The target was a protein containing a ribosomal protein eL8/eL30/eS12/Gadd45 domain. Its site combined two helical surfaces with a stretch of loop whose backbone was available for hydrogen bonding. The binder was a nanobody of 120 residues. All structures were modeled, and the effects on binding are estimates that no experiment has tested.

Target sequence: MITTKQRLLQLLGLAQRASKIVSGEPQVLTAIRTQSAKLVFVGSDSGQATAKKIRDKCHYYQIDITEALSKQELSMALGRKRTVIAVVDQGFAKKMAQLVNQMQTG

Starting nanobody: ELQLVESGGGLVQAGGSLTVSCAASGRPFSLDVMGWSRQAPGKERELVAGITSDGYTLFADTVKGRFTISRDNAKNTLYLQMNSLKPEDTAMYYCAASFVWGSFKYAEYWGQGTQVTVSG

Here is the predicted structure of the unmutated complex.
Amino acid sequence: MITTKQRLLQLLGLAQRASKIVSGEPQVLTAIRTQSAKLVFVGSDSGQATAKKIRDKCHYYQIDITEALSKQELSMALGRKRTVIAVVDQGFAKKMAQLVNQMQTG
Amino acid sequence: ELQLVESGGGLVQAGGSLTVSCAASGRPFSLDVMGWSRQAPGKERELVAGITSDGYTLFADTVKGRFTISRDNAKNTLYLQMNSLKPEDTAMYYCAASFVWGSFKYAEYWGQGTQVTVSG
């Protein structure tokens, strides 16, 4: 049986293959500013300065943000080291947000 | 599962202060992003304030500088301190928990609300 977290990680991988993920802090900040970002993931164990910068921009531009996955979990889902990413497709973002809220944290 | 119960609402004079609180049960909320929203009669629910598990806060422009938000993870309780209250702050105040935040539109856990009435 696939857990809700595993479904989220699989969906992130699918979104990556569909070219609907923007990675890296400068690219994510641009996606927030231009409204192309529909949901931002920041690793739960990111450095305080990085987290604050992304949180502030998401608040200013009214972009939804979640910190429900660690850097390791994001990296596993996307196949490369990732600290911050933006989902730039509303359909993927809506489904991921639903999964994030269904997820149990441990 | 997480259950939220607000308390501390009441009638207060304009310019006065009031603290509302939100007690959580069922599980700890230590990792959740917690927030307060409010709804006045005939209006849509609006975000008032939010606080992350590590203490980052955000506020609606209409309450910035007048309201503060805090959480006590050991007591599993969220607080909203409201100062310099105005009649426009009259609303039902709701506590919410979510792992997706910014708008709280995807929040799954909501309390029943506590009424705050500010008389002029």
């Amino acid at each position: 049986m696939i857990t809700t977290k595993q479904r989220l990680l699989q969906l992130l991988g699918l979104a990556q293959r569909a070219s609907k993920i923007v990675s890296g802090e400068p690219q994510v900040l641009t996606a927030i500013r231009t409204q192309s970002a529909k949901l931002v993931f920041v690793g739960s164990d990111s450095g305080q300065a990085t987290a604050k910068k992304i949180r502030d921009k998401c608040h200013y531009y009214q972009i939804d943000i979640t910190e429900a996955l660690s850097k390791q979990e994001l990296s596993m889902a996307l196949g490369r080291k990732r600290t911050v990413i933006a989902v730039v497709d509303q359909g993927f973002a809506k489904k991921m947000a639903q999964l994030v809220n269904q997820m149990q944290t441990g | 599962e997480l259950q939220l119960v607000e308390s501390g609402g009441g009638l207060v004079q304009a310019g006065g202060s009031l603290t509302v609180s939100c007690a959580a049960s069922g599980r700890p909320f230590s990792l959740d992003v917690m927030g307060w929203s409010r709804q006045a009669p005939g209006k849509e629910r609006e975000l008032v304030a939010g606080i992350t598990s590590d203490g980052y806060t955000l506020f609606a422009d209409t309450v910035k500088g007048r309201f503060t938000i805090s959480r006590d993870n050991a007591k599993n309780t969220l607080y909203l301190q409201m100062n310099s209250l105005k009649p426009e702050d009259t609303a039902m105040y709701y506590c919410a928990a979510s792992f997706v935040w910014g708008s709280f539109k995807y929040a799954e856990y909501w309390g029943q609300g506590t009424q705050v009435t500010v008389s002029g």

Numbering runs sequentially along each chain and follows no antibody scheme. At the start, the nanobody's CDR2 loop met target Arg55, Asp56 and His59, while CDR3 bridged the target loop at Asp64 to Thr66 and the helix bearing Ala97 and Asn101. Every swap was made in the nanobody, and each variant was built from and compared with the best design so far, called the reference.

## Trial 1: Tyr56

Tyrosine 56, which lay against target Arg55 and hydrogen-bonded to target Asp56, was changed to phenylalanine. Predicted affinity decreased. No reliable binding mode emerged, but since only the hydroxyl was removed, its hydrogen bonding probably mattered.

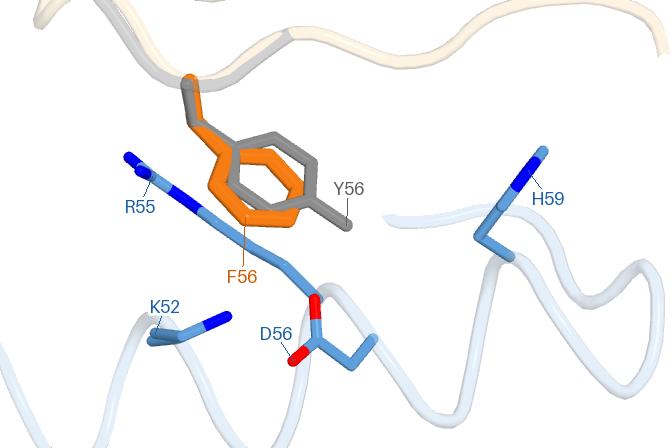
Tyrosine 56 to phenylalanine, overlaid on the earlier pose, with the old side chain gray, the new orange, and target Lys52, Arg55, Asp56 and His59 blue. These views use one predicted model apiece and draw its polar contacts as dashes; the description keeps to bonds found in a majority of the models.

## Trial 2: Leu58

The swap of leucine 58 to isoleucine altered a side chain resting on target His59. Predicted affinity increased greatly, and the variant became the reference. Isoleucine touched the same histidine, so the contacts did not explain the gain; its branching near the backbone may have suited the local conformation.

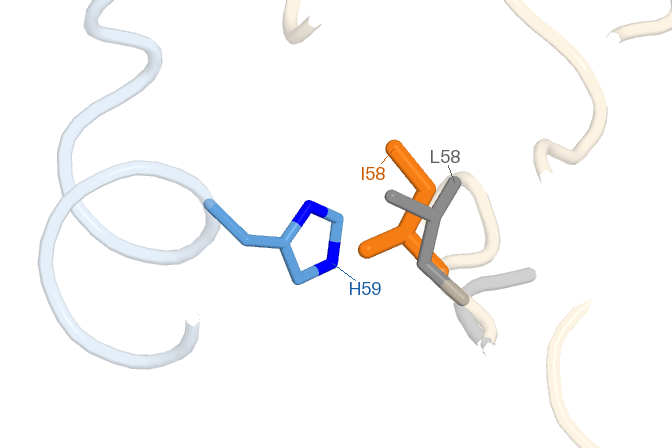
Leucine 58 to isoleucine, beside target His59.

## Trial 3: Arg27

In CDR1, arginine 27, which grazed target Thr105, was changed to tyrosine. The calculation strongly disfavored the swap. The nanobody could no longer be placed reliably, an effect that so marginal a contact did not explain.

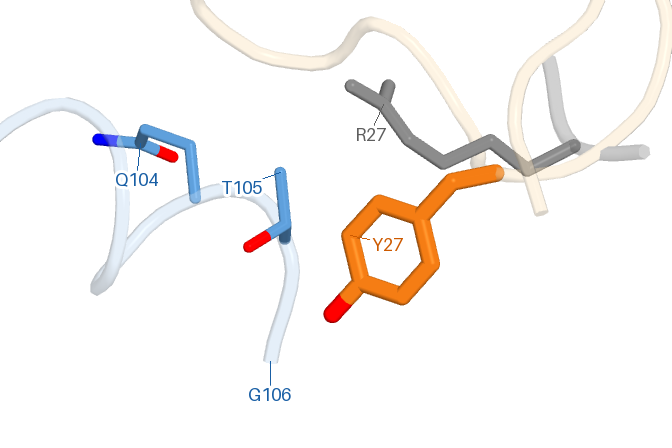
Arginine 27 to tyrosine, with target Gln104, Thr105 and Gly106.

## Trial 4: Pro28

Proline 28, which had no persistent target contact, was changed to threonine. This was predicted to be highly deleterious. Threonine found no partner either, suggesting an indirect cause: proline restricts the backbone and may have held CDR1 in shape.

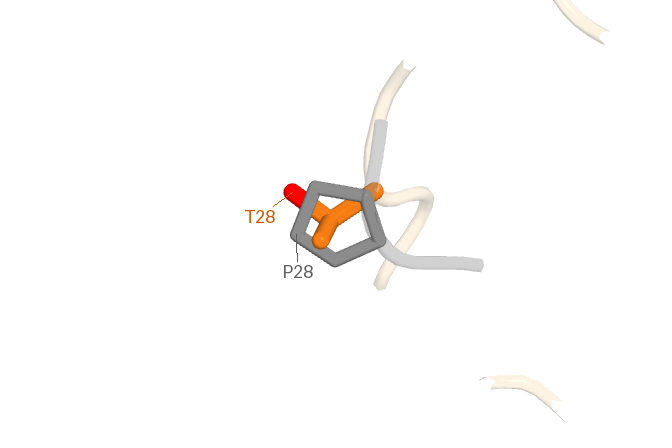
Proline 28 to threonine, with no target residue near enough to show.

## Trial 5: Trp101 and Tyr106

Tryptophan 101 to tyrosine was combined with tyrosine 106 to tryptophan. Trp101 had lain against target Arg55 and Ile65, pairing backbones with the latter. Tyr106 had covered target Lys94 and Ala97, hydrogen-bonding to Gln90 and, through its backbone, to Asn101.

Predicted affinity fell sharply. The nanobody shifted, leaving Tyr101 without a stable partner and Trp106 brushing target Met76, Ala77 and Gly79. Aromatic character alone was apparently insufficient, though neither swap could be blamed separately.

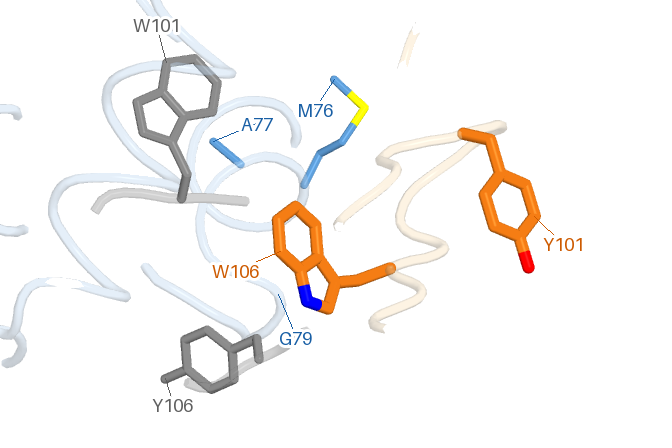
Tryptophan 101 to tyrosine and tyrosine 106 to tryptophan, with the old binder overlaid on the new pose near target Met76, Ala77 and Gly79.

## Trial 6: Trp101

Tryptophan 101, the partner of target Arg55 and Ile65, was next changed alone, to serine. The swap was heavily disfavored by the calculation. The nanobody sat differently, and Ser101 held no lasting contact. Serine could in principle form the same backbone hydrogen bond, so the large indole probably supplied packing that secured it.

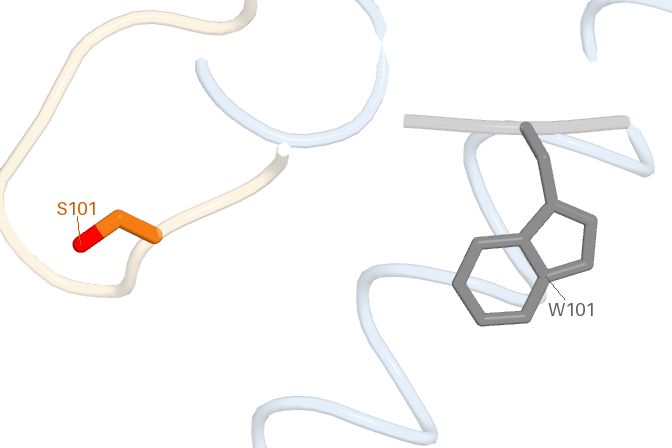
Tryptophan 101 to serine, with the old binder overlaid on the new pose and no target residue in range.

## Trial 7: Gly102 and Glu108

Glycine 102 to arginine accompanied glutamate 108 to serine. The glycine had skimmed target Ile63 and Asp64, and the glutamate had leaned on target Asn101. A large decrease in predicted affinity followed, with no dependable arrangement of the complex. Arginine may have crowded the CDR3 loop, but its effect was not isolated.

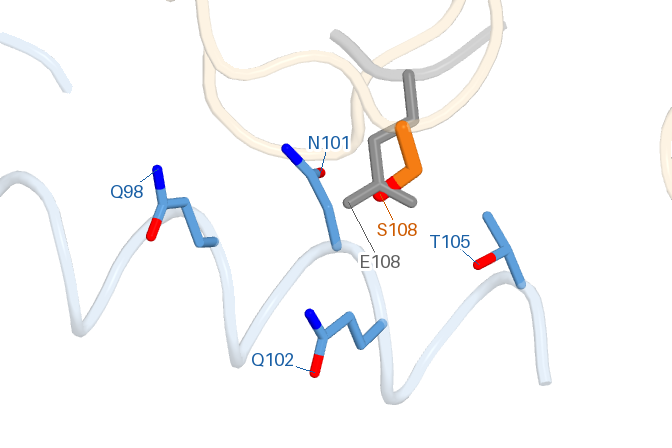
Glutamate 108 to serine, with target Gln98, Asn101, Gln102 and Thr105.

## Trial 8: Phe59 and Tyr109

This trial joined phenylalanine 59 to proline with tyrosine 109 to isoleucine. The Phe59 backbone had hydrogen-bonded to target His59, while Tyr109 had touched target Thr105. The pair was predicted to be strongly deleterious, and the binding mode became uncertain. Proline lacks an amide hydrogen and could have disturbed the backbone interaction, although either swap might have been responsible.

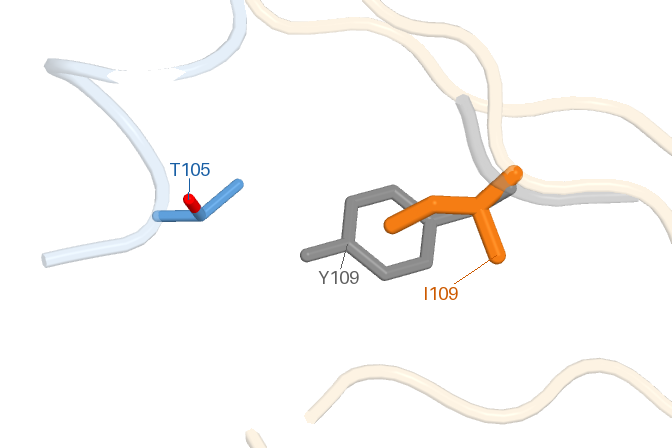
Tyrosine 109 to isoleucine, overlaid on the earlier pose beside target Thr105.

## Trial 9: Gly102 and Tyr106

Glycine 102, at the edge of target Ile63 and Asp64, was changed to serine, and tyrosine 106, hydrogen-bonded to target Gln90, to phenylalanine. Predicted affinity dropped steeply. No convincing complex formed in the model, perhaps through loss of the tyrosine hydroxyl, of glycine's backbone freedom, or both.

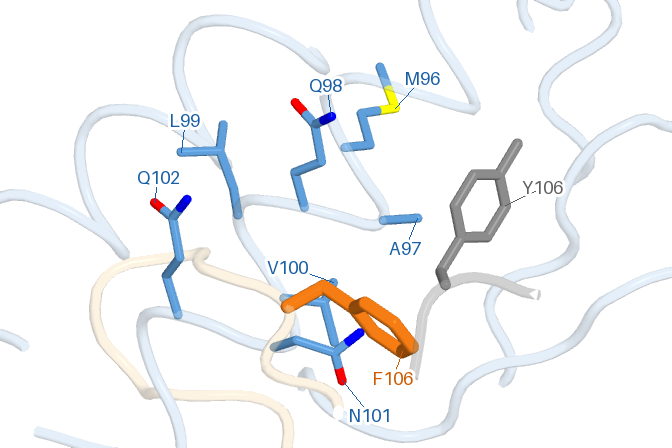
Tyrosine 106 to phenylalanine, overlaid on the earlier pose along target Met96 to Gln102.

## Trial 10: Asp32 and Phe99

Aspartate 32 to tyrosine was paired with phenylalanine 99 to leucine. Asp32 had lacked a regular partner; Phe99 had rested on target Gln104, its backbone hydrogen-bonding to target Thr66 and Asn101. The calculation strongly favored the pair, and both swaps joined Ile58 in the reference.

Leu99 kept those interactions and added packing against target Val100, while Tyr32 lightly touched target Gln104. Contacts lapsed between binder Val100 and target Asp64, and between binder Tyr109 and target Thr105. Leucine may have fitted the helix better, but the credit could not be divided.

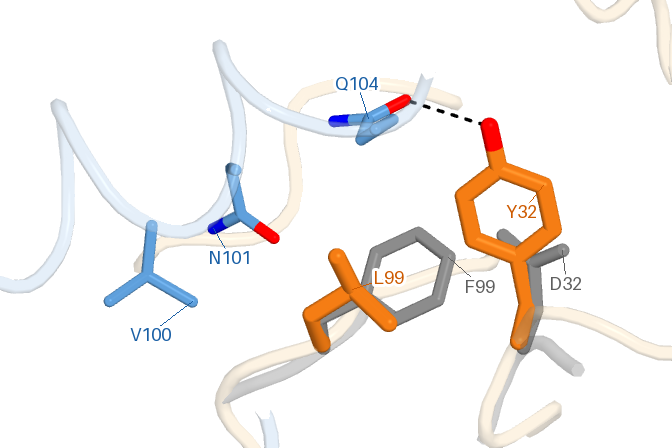
Phenylalanine 99 to leucine and aspartate 32 to tyrosine, with target Val100, Asn101 and Gln104.

## Trial 11: Tyr56

Tyrosine 56 was changed to asparagine. It had lain along target Arg55 and hydrogen-bonded to the side chain and backbone of target Asp56. Predicted affinity decreased greatly, and the nanobody's position was left unresolved. Taken with the phenylalanine variant, this suggested that both the ring's reach and its polar tip were needed.

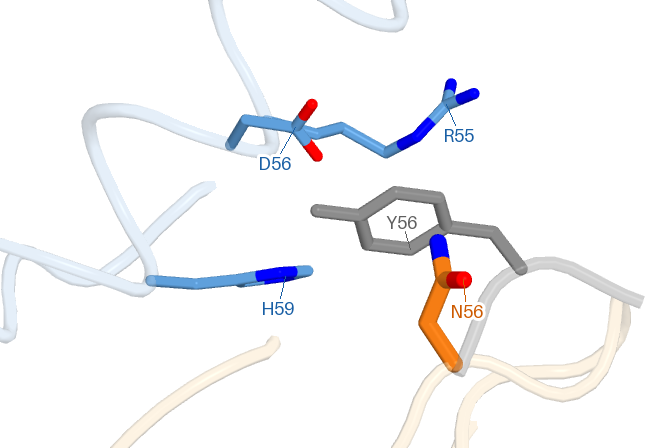
Tyrosine 56 to asparagine, with target Arg55, Asp56 and His59.

## Trial 12: Ile58

Isoleucine 58, seated on target His59, was changed to arginine. The swap was predicted to be very deleterious. Arginine still met the histidine, and binder Val100 regained target Asp64. However, binder Tyr56 lost its hydrogen bond to the target Asp56 backbone, binder Phe59 its bond to His59, and binder Trp101 its packing against target Arg55. The long, charged side chain seemingly unsettled its neighbors.

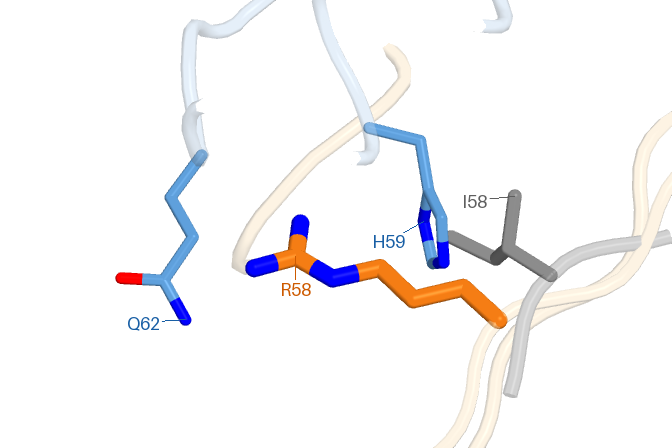
Isoleucine 58 to arginine, with target His59 and Gln62.

## Trial 13: Tyr106

Tyrosine 106 to valine replaced the residue that spanned target Lys94 and Ala97 and reached Gln90. The calculation disfavored it by a wide margin and gave no trustworthy orientation. Valine was probably too short for this surface, and its side chain cannot form hydrogen bonds.

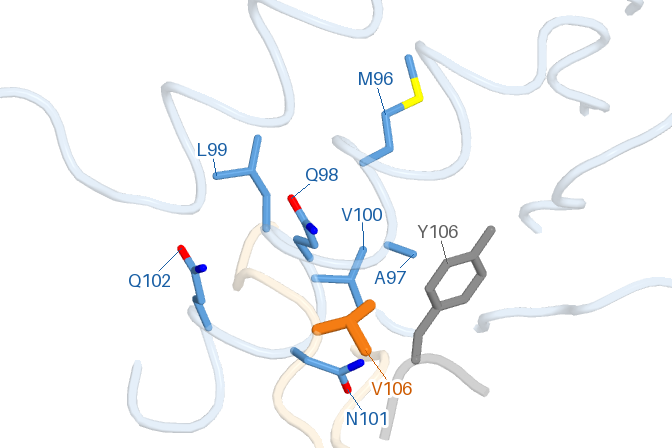
Tyrosine 106 to valine, overlaid on the earlier pose along target Met96 to Gln102.

## Trial 14: Tyr106

Tyrosine 106, with the same contacts to target Gln90, Lys94 and Ala97, was then changed to tryptophan. The loss of predicted affinity was large. The complex was poorly defined; the bulkier indole presumably could not reproduce the phenol's fit or hydrogen-bond geometry.

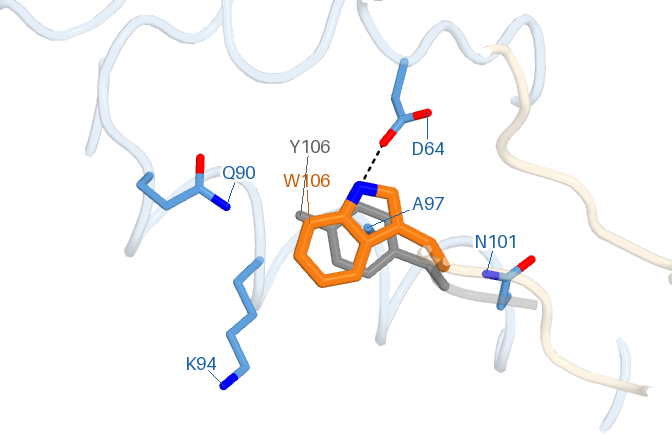
Tyrosine 106 to tryptophan, with target Asp64, Gln90, Lys94, Ala97 and Asn101.

## Trial 15: Ile58 and Leu99

Isoleucine 58 to serine was tried with leucine 99 to threonine. The former side chain had contacted target His59, the latter target Val100 and Gln104. Together the swaps were predicted to be severely deleterious, and no clear binding mode remained. Both introduced smaller, polar groups, so nonpolar packing may have suffered at either position.

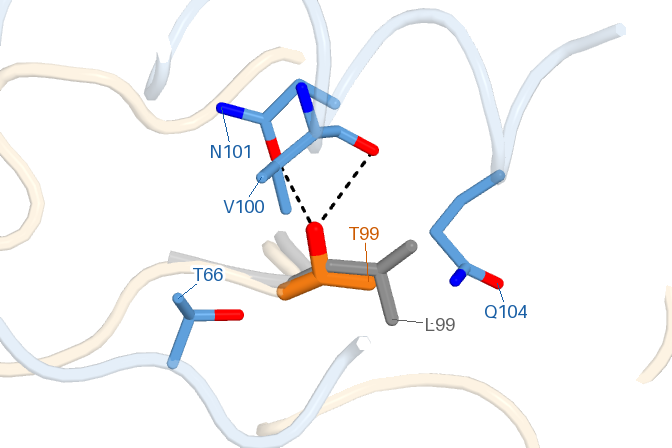
Leucine 99 to threonine, with target Thr66, Val100, Asn101 and Gln104.

## Trial 16: Trp101 and Tyr106

Tryptophan 101 to methionine and tyrosine 106 to tryptophan changed the residues lying on target Arg55 and Ile65 and on target Lys94 and Ala97, respectively. Predicted affinity fell far below that of the reference, with no secure placement. Trp106 had already been disfavored alone, so methionine's own effect was unclear.

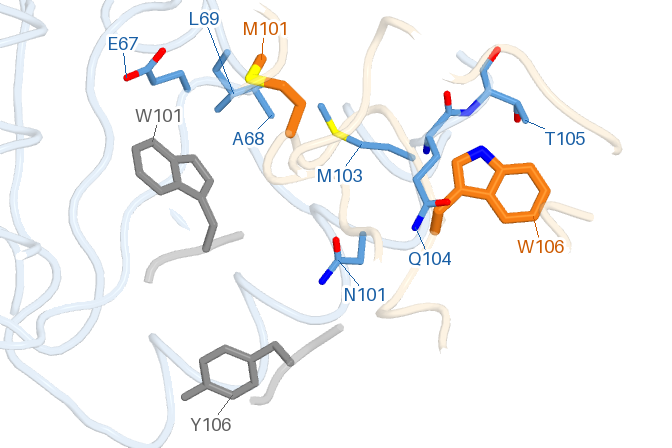
Tryptophan 101 to methionine and tyrosine 106 to tryptophan, overlaid on the earlier pose with target residues including Glu67, Asn101 and Gln104.

## Trial 17: Val100

Valine 100, nestled against target Ala97 and the target's own Val100, was changed to leucine. The calculation strongly disfavored this swap. The nanobody moved, bringing Leu100 against target Leu9, Gln10, Met76 and Ala77. The original niche probably had little room for a longer side chain.

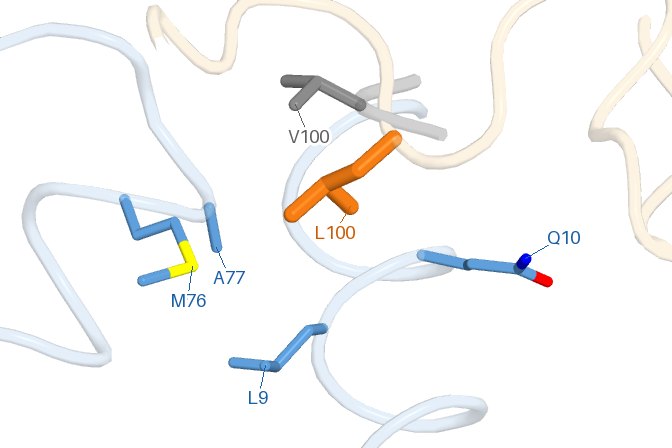
Valine 100 to leucine, with the old binder overlaid on the new pose near target Leu9, Gln10, Met76 and Ala77.

## Trial 18: Glu108

Glutamate 108 to arginine reversed the charge of a residue leaning on target Asn101. Predicted affinity increased, and the variant became the reference. Arg108 retained that contact, hydrogen-bonded to the Asn101 backbone and reached target Gln102, while binder Leu99 gained contact with target Thr105. Unlike glutamate, arginine can donate side-chain hydrogen bonds, which plausibly suited a carbonyl near the helix end.

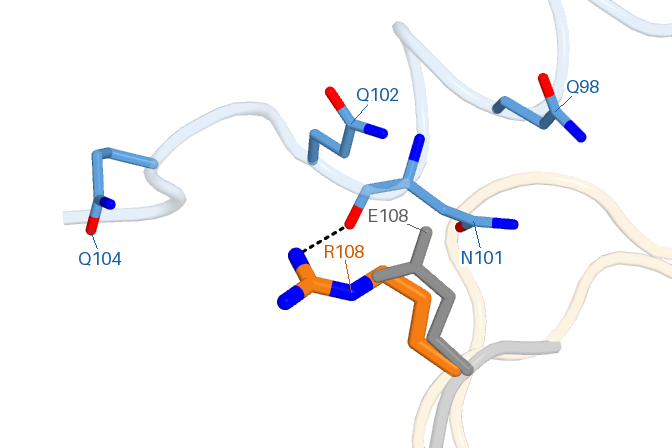
Glutamate 108 to arginine, with target Gln98, Asn101, Gln102 and Gln104.

## Trial 19: Tyr106

Tyrosine 106, still engaging target Gln90, Lys94, Ala97 and Asn101, was changed to asparagine. This was predicted to be highly deleterious. Asn106 kept the Ala97 contact and backbone hydrogen bond to Asn101 but lost Gln90 and Lys94. Binder Arg108 also parted from target Gln102, while binder Val100 regained target Asp64. Polarity apparently could not replace tyrosine's length and flat surface.

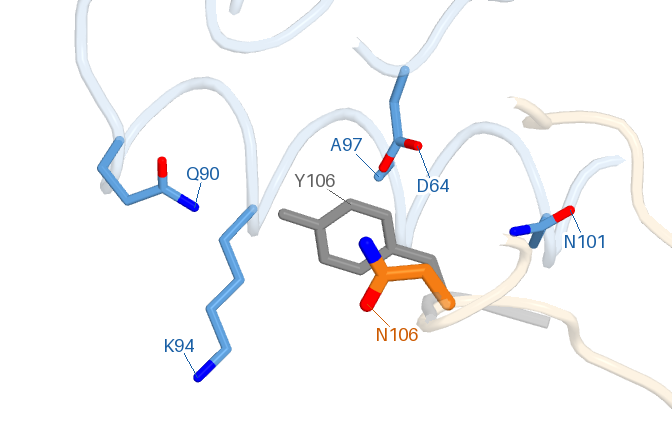
Tyrosine 106 to asparagine, with target Asp64, Gln90, Lys94, Ala97 and Asn101.

## The final design and its site

The design from trial 18 ranked highest, with predicted affinity far above that of the start. It carried aspartate 32 to tyrosine, leucine 58 to isoleucine, phenylalanine 99 to leucine and glutamate 108 to arginine.

Final nanobody: ELQLVESGGGLVQAGGSLTVSCAASGRPFSLYVMGWSRQAPGKERELVAGITSDGYTIFADTVKGRFTISRDNAKNTLYLQMNSLKPEDTAMYYCAASLVWGSFKYARYWGQGTQVTVSG

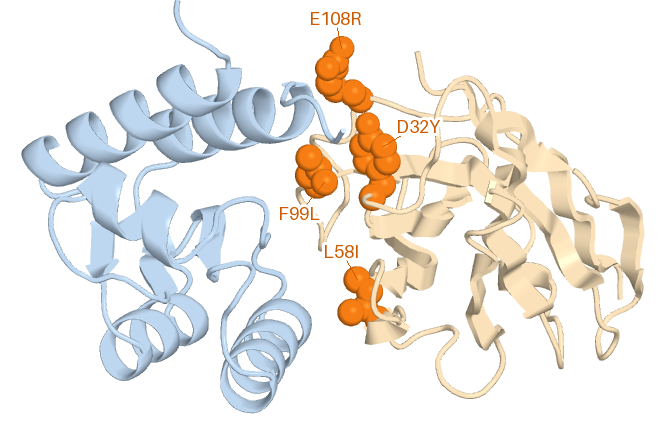
The final complex, with the target pale blue, the binder pale orange and side chains differing from the start as orange spheres.

On the target helix bearing Arg55, Asp56 and His59, the predictions favored a tyrosine at binder position 56, offering both ring and hydroxyl, and a compact, nonpolar isoleucine at 58. A salt bridge from binder Asp54 to Arg55 and a backbone hydrogen bond from binder Phe59 to His59 completed this modeled patch.

Along the target loop, the predictions favored tryptophan at binder position 101, which in the final model paired backbones with Ile65 and lay across Ile65 to Glu67. Binder Ser103 and Ser98, never varied, hydrogen-bonded to target Asp64 and Asn101, respectively. Against the other helix, the preferred binder residues were a small valine at 100, tyrosine at 106 and a long hydrogen-bond donor, arginine, at 108. Binder Leu99 and Tyr32 were favored as a pair, and both finally contacted target Thr105.

The predictions argued against replacing binder Tyr56, Trp101 or Tyr106, lengthening binder Val100, placing arginine at 58, or disturbing Arg27 and Pro28 despite their scant contact. They favored keeping the aromatic anchors and backbone hydrogen bonds while adjusting the shape and reach of the side chains around them.